# Substitutions in a nanobody against the ribosomal subunit interface protein

The target is the ribosomal subunit interface protein from the Bacteroidota/Chlorobiota group.

Target sequence: MTILFNTDKNITVSEKFDASLTTLITNELTRFTDHITRLEVHISDENGSKEGPNDKRCMIEARLEGLQPIAVTGQGDSTEHAVKGAVAKLKAALDTVVGKLKSH

Starting nanobody (VHH), numbered sequentially along the chain: QVQLQESGGGLVQPGGSLRLSCAASGSELSSYVVGWYRQAPGKQREPVAISLGIRFIEYAEPVKGRFTISRDNAQNKVYLQMNSLKPEDTAVYYCWLWNINPRSESWGQGTQVTVSS

Structure prediction before any mutation:
């Protein structure tokens, strides 16, 4: 699974921060990492100059072999929270597919 | 607007094999999660196998090791190879497409599989 980060110029990203986000994403998607070929992670500052909740936005585009890309969004008061929110939505969508087989 | 047509069903003895085929038209398979469901007389329709893309595949427990789902996005076809068939596998088998976002389902008309000595 290849992860590519793309951020607004107002958001500073370091090598340590990228490694931390990569670890978070990989841990949350453990079951699917062998099947996802590429994640494109786009992080933006929704509010710019304003204070408020949910001022960071994350959009993740997931590519699985043989399927059109899946896109999800998350928001949070920090880059980490926005990424975690988007990852949780992606995981939930994929888990819904698997859950169809385990209905008893 | 997607149309699904199953084929390959029939009568087979226990221990036998069948290969089901599902031809899709009106849309590309790459837009969908694909799968097979079955419904025995008087029972609820139940999932058999689901494919999320080419490599993410899950099977219902009663069919693990005996059935194999595959897809060919270029030919717009889904397959179910059924081996070591048992009388309990007797059902109408439905091809199924599901879109994750927006959520939608499409079903074929079904093909009968009868496993009887």
């Amino acid at each position: 699974m290849t992860i590519l980060f793309n951020t607004d110029k107002n958001i500073t990203v370091s090598e340590k921060f990228d490694a931390s986000l990569t670890t978070l994403i990989t841990n949350e998607l453990t079951r699917f990492t062998d099947h996802i070929t590429r994640l494109e992670v786009h992080i933006s500052d929704e509010n710019g100059s304003k204070e408020g909740p949910n001022d960071k936005r994350c959009m993740i585009e997931a590519r699985l072999e043989g399927l059109q890309p899946i896109a999800v969004t998350g928001q949070g008061d920090s880059t980490e929270h926005a990424v975690k929110g988007a990852v949780a939505k992606l995981k939930a969508a994929l888990d819904t597919v698997v859950g169809k087989l385990k209905s008893h | 607007q997607v149309q699904l047509q199953e084929s390959g069903g029939g009568l087979v003895q226990p221990g036998g094999s069948l290969r089901l085929s599902c031809a899709a038209s009106g849309s590309e398979l790459s837009s969908y999660v694909v799968g097979w469901y079955r419904q025995a007389p008087g029972k609820q329709r139940e999932p058999v196998a689901i494919s999320l893309g080419i490599r993410f595949i899950e099977y219902a427990e009663p069919v693990k090791g005996r059935f194999t789902i595959s897809r060919d996005n270029a030919q717009n076809k889904v397959y179910l190879q059924m081996n070591s068939l048992k009388p309990e596998d007797t059902a109408v088998y439905y091809c199924w497409l599901w879109n994750i976002n927006p959520r939608s389902e499409s079903w074929g008309q079904g093909t009968q599989v009868t496993v009887s000595s």

All structures here are computer models, and the effects on binding are predicted from their interfaces rather than measured.

## 1. I50→Y/W98→D

The predicted effect of I50→Y/W98→D is negative relative to the starting design. The substitutions enlarge a CDR2 side chain and replace a CDR3 aromatic with an acid. Neither design can be placed reliably on the target, so contacts cannot explain the result. The starting design remains the current lead.

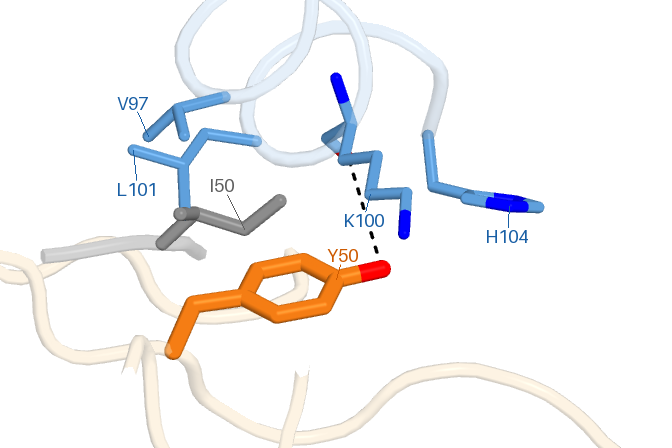
I50→Y near target V97, K100 and L101, with the old side chain gray, the new one orange and target residues blue. Only one of the repeated predictions is pictured each time, with dashes for its possible hydrogen bonds; only those that persist from model to model count as bonds in the text.

## 2. G53→H/R55→N

G53→H/R55→N also has a negative predicted effect and is discarded. CDR2 loses a flexible glycine and a positive charge, but the binding geometry stays uncertain, and neither change can be singled out.

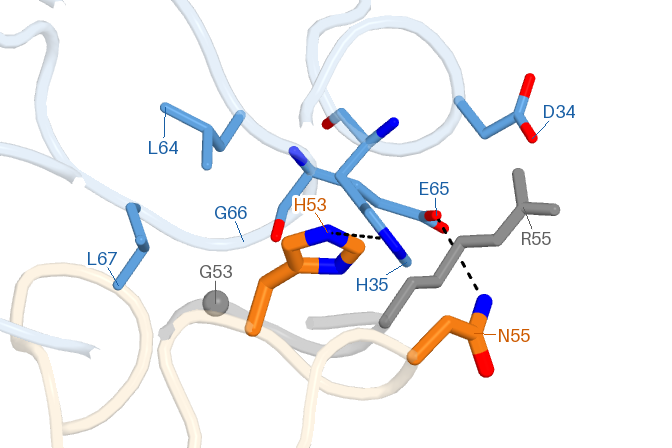
G53→H/R55→N with target H35, L64, E65 and G66.

## 3. S31→K/Y32→L/F56→S/R103→Y

For S31→K/Y32→L/F56→S/R103→Y, the prediction is negative. The variant alters all three CDRs, removing aromatic rings from two, without settling into a defined position on the target. The current lead stands.

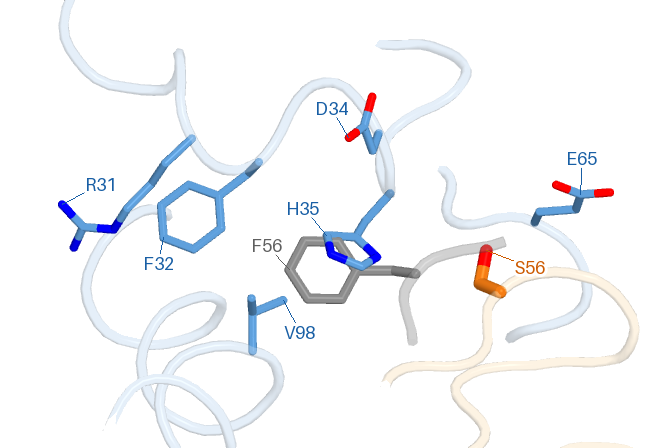
F56→S with target R31, F32 and H35.

## 4. G53→R

The single substitution G53→R gives a negative predicted effect and is dropped. A long, charged side chain in place of glycine may restrict CDR2, though there are no dependable contacts to support this reading.

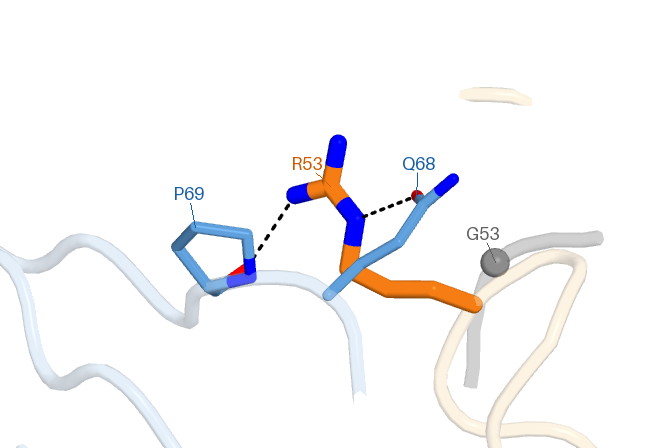
G53→R near target Q68 and P69, with the old binder superimposed on the new pose.

## 5. S31→A/Y32→G/L52→F/R103→I

Together, S31→A/Y32→G/L52→F/R103→I have a negative predicted effect. CDR1 loses bulk, CDR2 gains a ring and CDR3 loses a charge. The placement is still unresolved, leaving the cause open, and none is kept.

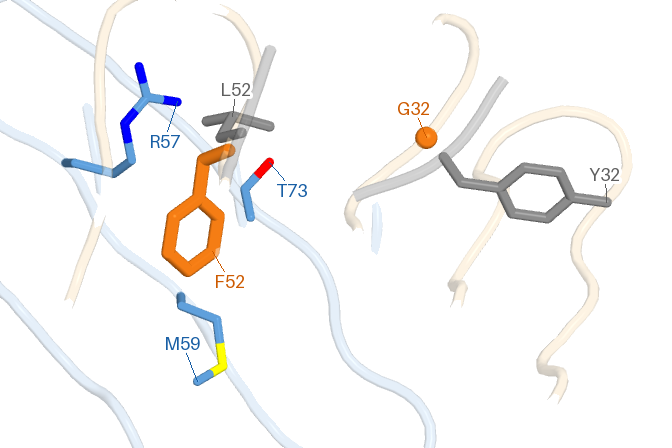
Y32→G/L52→F near target R57, M59 and T73, with the old binder superimposed on the new pose.

## 6. I50→Q

With I50→Q, the predicted effect is negative, so isoleucine stays. The loss from a polar amide suggests that this CDR2 position prefers a hydrophobic side chain, although neither model is certain enough to show why.

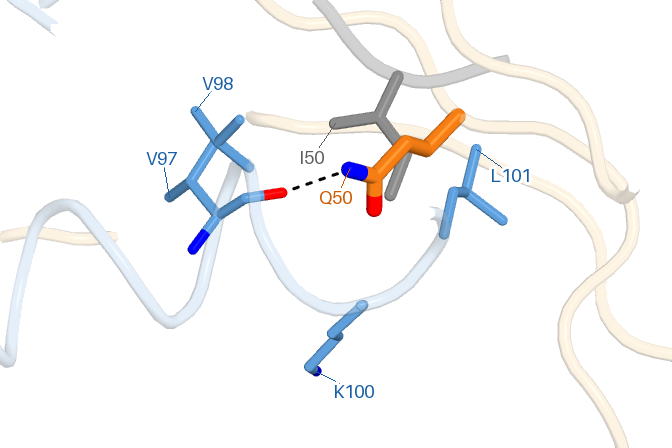
I50→Q with target V97, V98, K100 and L101.

## 7. E58→L

E58→L has a large positive predicted effect. With glutamate at this CDR2 position the nanobody has no reliable placement, whereas with leucine it docks, and the new side chain rests against V98 and L101 on a target helix.

These nonpolar residues offer a carboxylate nothing to compensate for the water it would shed on burial. Leucine probably removes that penalty while adding hydrophobic contact. This variant becomes the current lead.

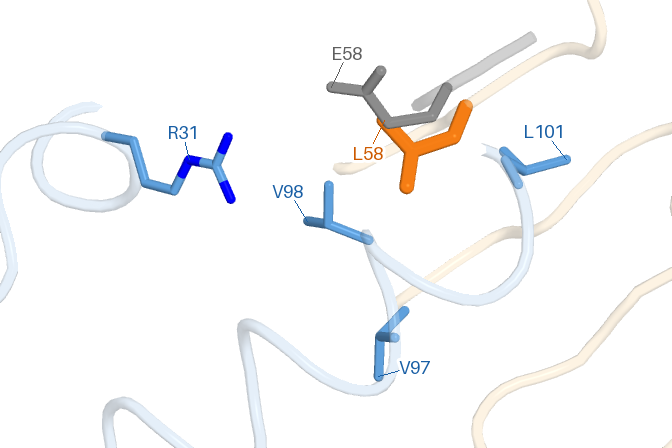
E58→L with target R31, V97, V98 and L101.

## 8. G53→S

The predicted effect of G53→S is roughly neutral. Glycine only grazes target E65, G66 and L67, while serine lies against target L64. Next door, binder L52 leaves target L67 for L94 and V97. The rearrangement seems to exchange contacts of similar worth, and the current lead keeps glycine.

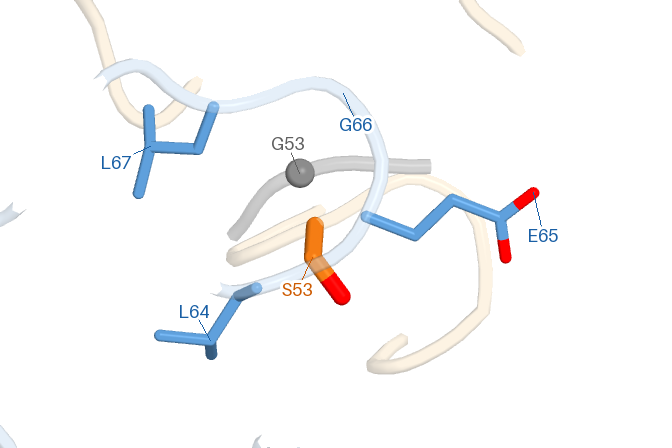
G53→S with target L64, E65, G66 and L67.

## 9. N101→Y

N101→Y produces a negative predicted effect and is not adopted. The CDR3 asparagine hydrogen-bonds to the backbone of A71 in a target strand, but tyrosine finds no lasting partner. A short amide suits an exposed backbone group, and the longer, rigid ring probably cannot reproduce that geometry.

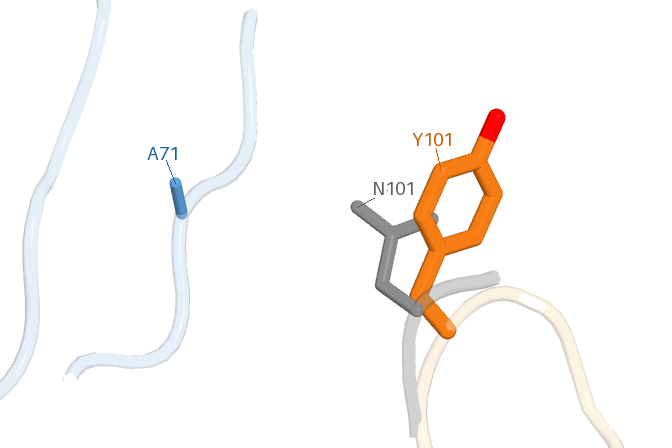
N101→Y with target A71.

## 10. S30→N/W98→Y

The prediction for S30→N/W98→Y is positive. In CDR1, N30 preserves the backbone-to-backbone hydrogen bond with target Q68 and adds packing against that residue. In CDR3, Y98 retains the tryptophan's contacts with target V97 and K100 but gives up T96.

Elsewhere, binder L52 reaches target V97, binder E105 forms a salt bridge with target K100, and binder I100 loses target A93. The smaller ring may leave room for the charge pair, although the two substitutions are not tested separately. Both are carried forward.

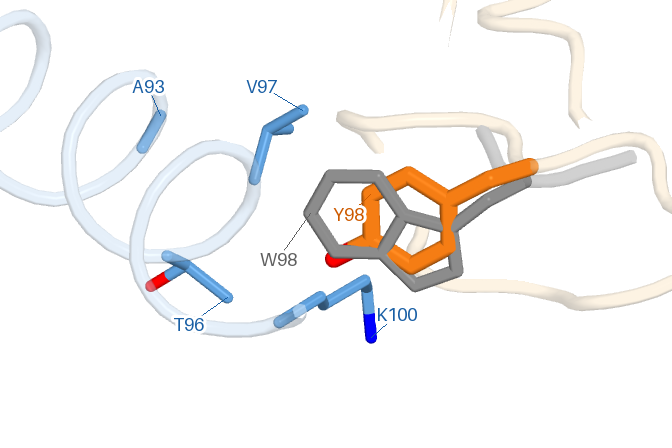
W98→Y with target A93, T96, V97 and K100.

## 11. L52→W

L52→W carries a large negative predicted effect. Leucine sits against target V97, and with tryptophan the nanobody no longer has a well-defined binding mode. The indole is probably too bulky for the space between CDR2 and the helix. Leucine is retained.

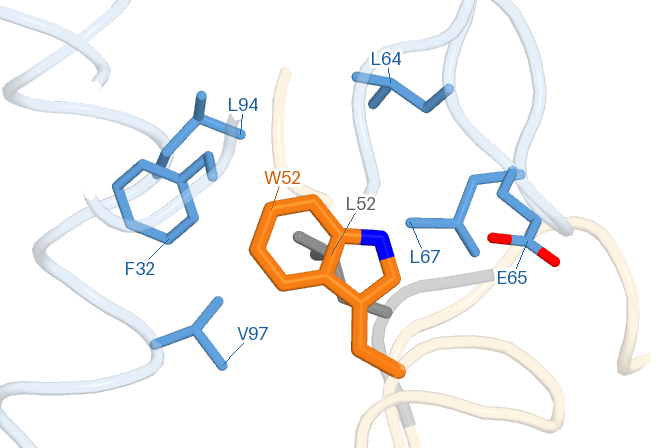
L52→W with target F32, L64, L67, L94 and V97.

## 12. S31→I/Y59→H

For S31→I/Y59→H, the predicted effect is positive. Binder position 31 exchanges a hydrogen bond to target Q68 for packing against it, while binder N30 loses its own packing there. Binder position 59 only brushes target L101, whether tyrosine or histidine.

Isoleucine may cover the glutamine's aliphatic portion well, but these contacts neither clearly explain the gain nor assign it to one substitution. Both enter the current lead.

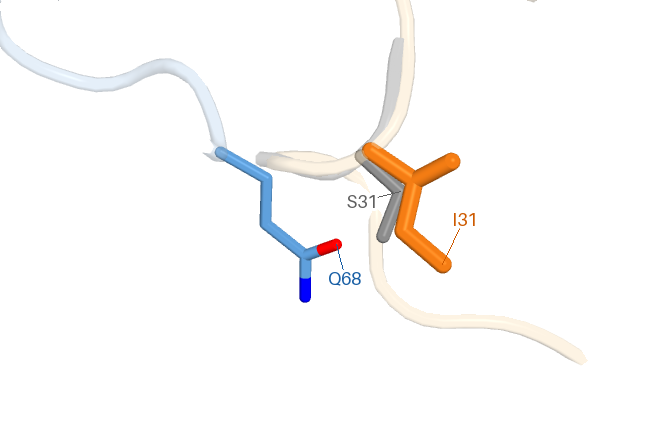
S31→I with target Q68.

## 13. G53→S/I54→L/I57→L/I100→L

G53→S/I54→L/I57→L/I100→L yields a positive predicted effect. In CDR2, S53 meets target L64 where glycine only skimmed the adjoining loop. Binder L54 keeps the main-chain hydrogen bond with target E65 and shifts its packing from G66 to E65. Binder position 57 has no persistent contact before or after.

In CDR3, L100 keeps target I70 and trades V97 for A93 and L94. Binder E28 and N30 also gain hydrogen bonds to target Q68, and N30 recovers its packing there.

Leucine branches farther from the backbone than isoleucine, which may help binder L100 fit between the target's strand and helix. Since G53→S alone is neutral in an earlier background, the gain probably involves the other substitutions, but none is isolated. All four are carried forward.

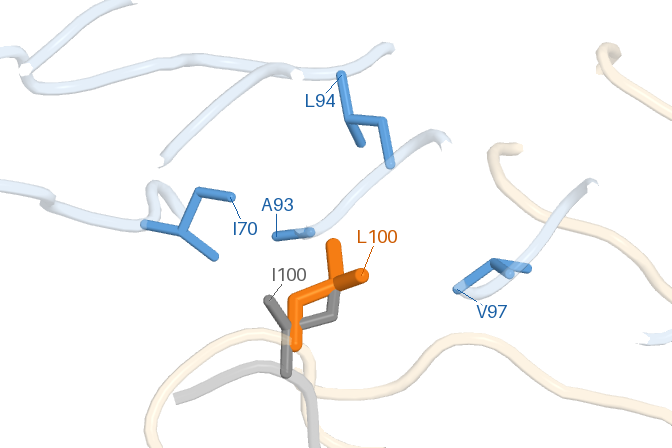
I100→L with target I70, A93, L94 and V97.

## 14. L58→M/R103→H

L58→M/R103→H leaves predicted binding essentially unchanged. Methionine covers target V98 and L101 as leucine does, consistent with a general need for a nonpolar side chain there. Histidine loses the arginine's hydrogen bond and packing with target T96, while binder L52 gains target L64. These changes may be small or may cancel, and the current lead is kept.

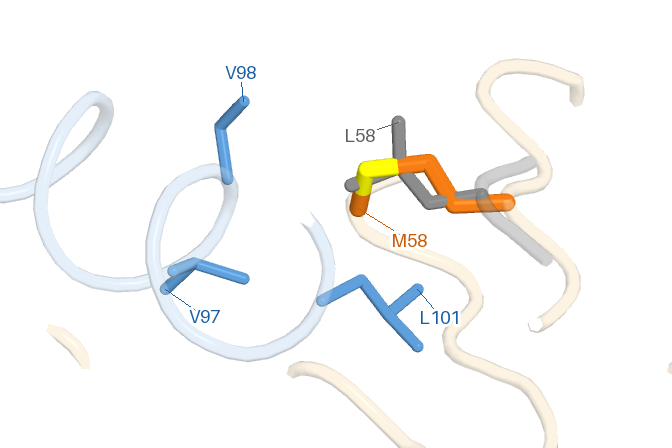
L58→M with target V97, V98 and L101.

## 15. I50→V/S53→D/L54→V/F56→M

The predicted effect of I50→V/S53→D/L54→V/F56→M is strongly negative. In the current lead, I50 lies against target V97, K100 and L101, and binder F56 against target R31, F32 and H35. Binder S53 and L54 engage target L64 and E65, respectively. The variant cannot be docked with confidence.

Shorter side chains and the missing ring may loosen the packing, and aspartate would bring a negative charge near a target leucine and glutamate. Any of these could contribute, and the set is discarded.

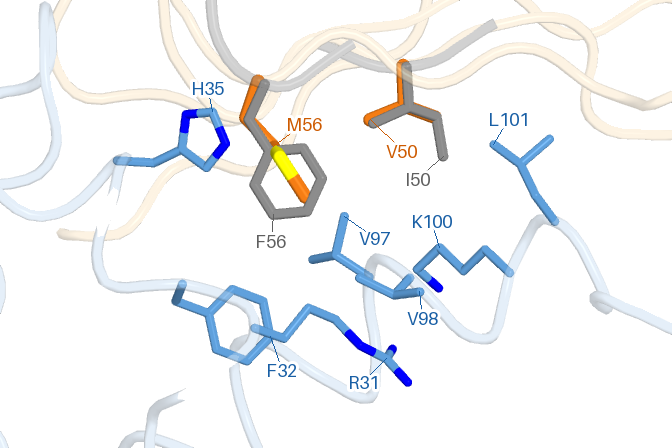
I50→V/F56→M near target R31, F32, H35, V97, K100 and L101, with the variant superimposed on the earlier design's pose.

## 16. W96→Y

W96→Y has a large negative predicted effect. The tryptophan at the base of CDR3 leans on target K100, and with tyrosine the whole placement becomes uncertain. The broad indole may be needed to cover the lysine's aliphatic chain or to support CDR3, since the contact alone hardly explains so large a loss. Tryptophan stays.

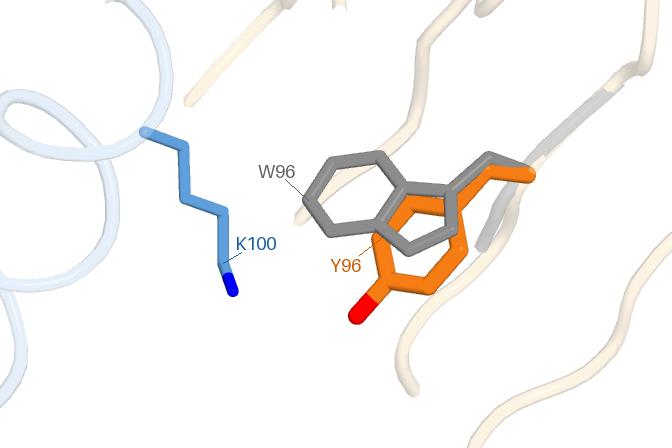
W96→Y near target K100, with the variant superimposed on the earlier design's pose.

## What the predictions favor

The best design overall is variant 13, whose predicted binding is far better than that of the start and whose interface is modelled with confidence. It carries S30→N/S31→I/G53→S/I54→L/I57→L/E58→L/Y59→H/W98→Y/I100→L.

Final sequence: QVQLQESGGGLVQPGGSLRLSCAASGSELNIYVVGWYRQAPGKQREPVAISLSLRFLLHAEPVKGRFTISRDNAQNKVYLQMNSLKPEDTAVYYCWLYNLNPRSESWGQGTQVTVSS

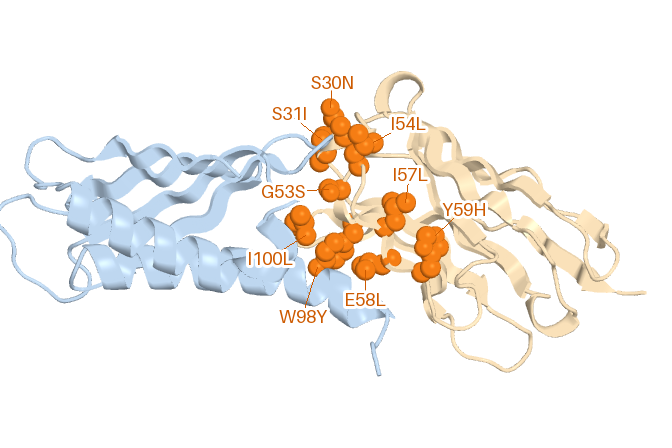
The final complex, with the target pale blue, the binder pale orange and side chains that differ from the start as orange spheres.

The predictions favor hydrophobic coverage of the target helix from A93 to L101. The clearest preference is for a nonpolar residue at binder position 58, where leucine works and methionine appears tolerated. Binder V33, P47, I50, L52 and L100 extend this aliphatic surface. Aromatics flank it, with binder W96 and Y98 against target K100, and binder F56 against target R31, F32 and H35.

Around this core, the favored design makes specific polar contacts. Binder E28 and N30 hydrogen-bond to target Q68, and binder N73, N101 and the main chain of L54 bond to the target backbone at G66, A71 and E65, respectively. Salt bridges join binder R55 to target E65 and binder E105 to target K100. The contact of binder R103 with target T96 appears more dispensable.

On the binder, the predictions disfavor glutamate at 58, glutamine at 50, arginine at 53 and tyrosine in place of N101, as well as trimming the CDR2 hydrophobic residues while adding an acid at 53. They also favor matching size to each site, since enlarging L52 to tryptophan and shrinking W96 to tyrosine each cause a large predicted loss.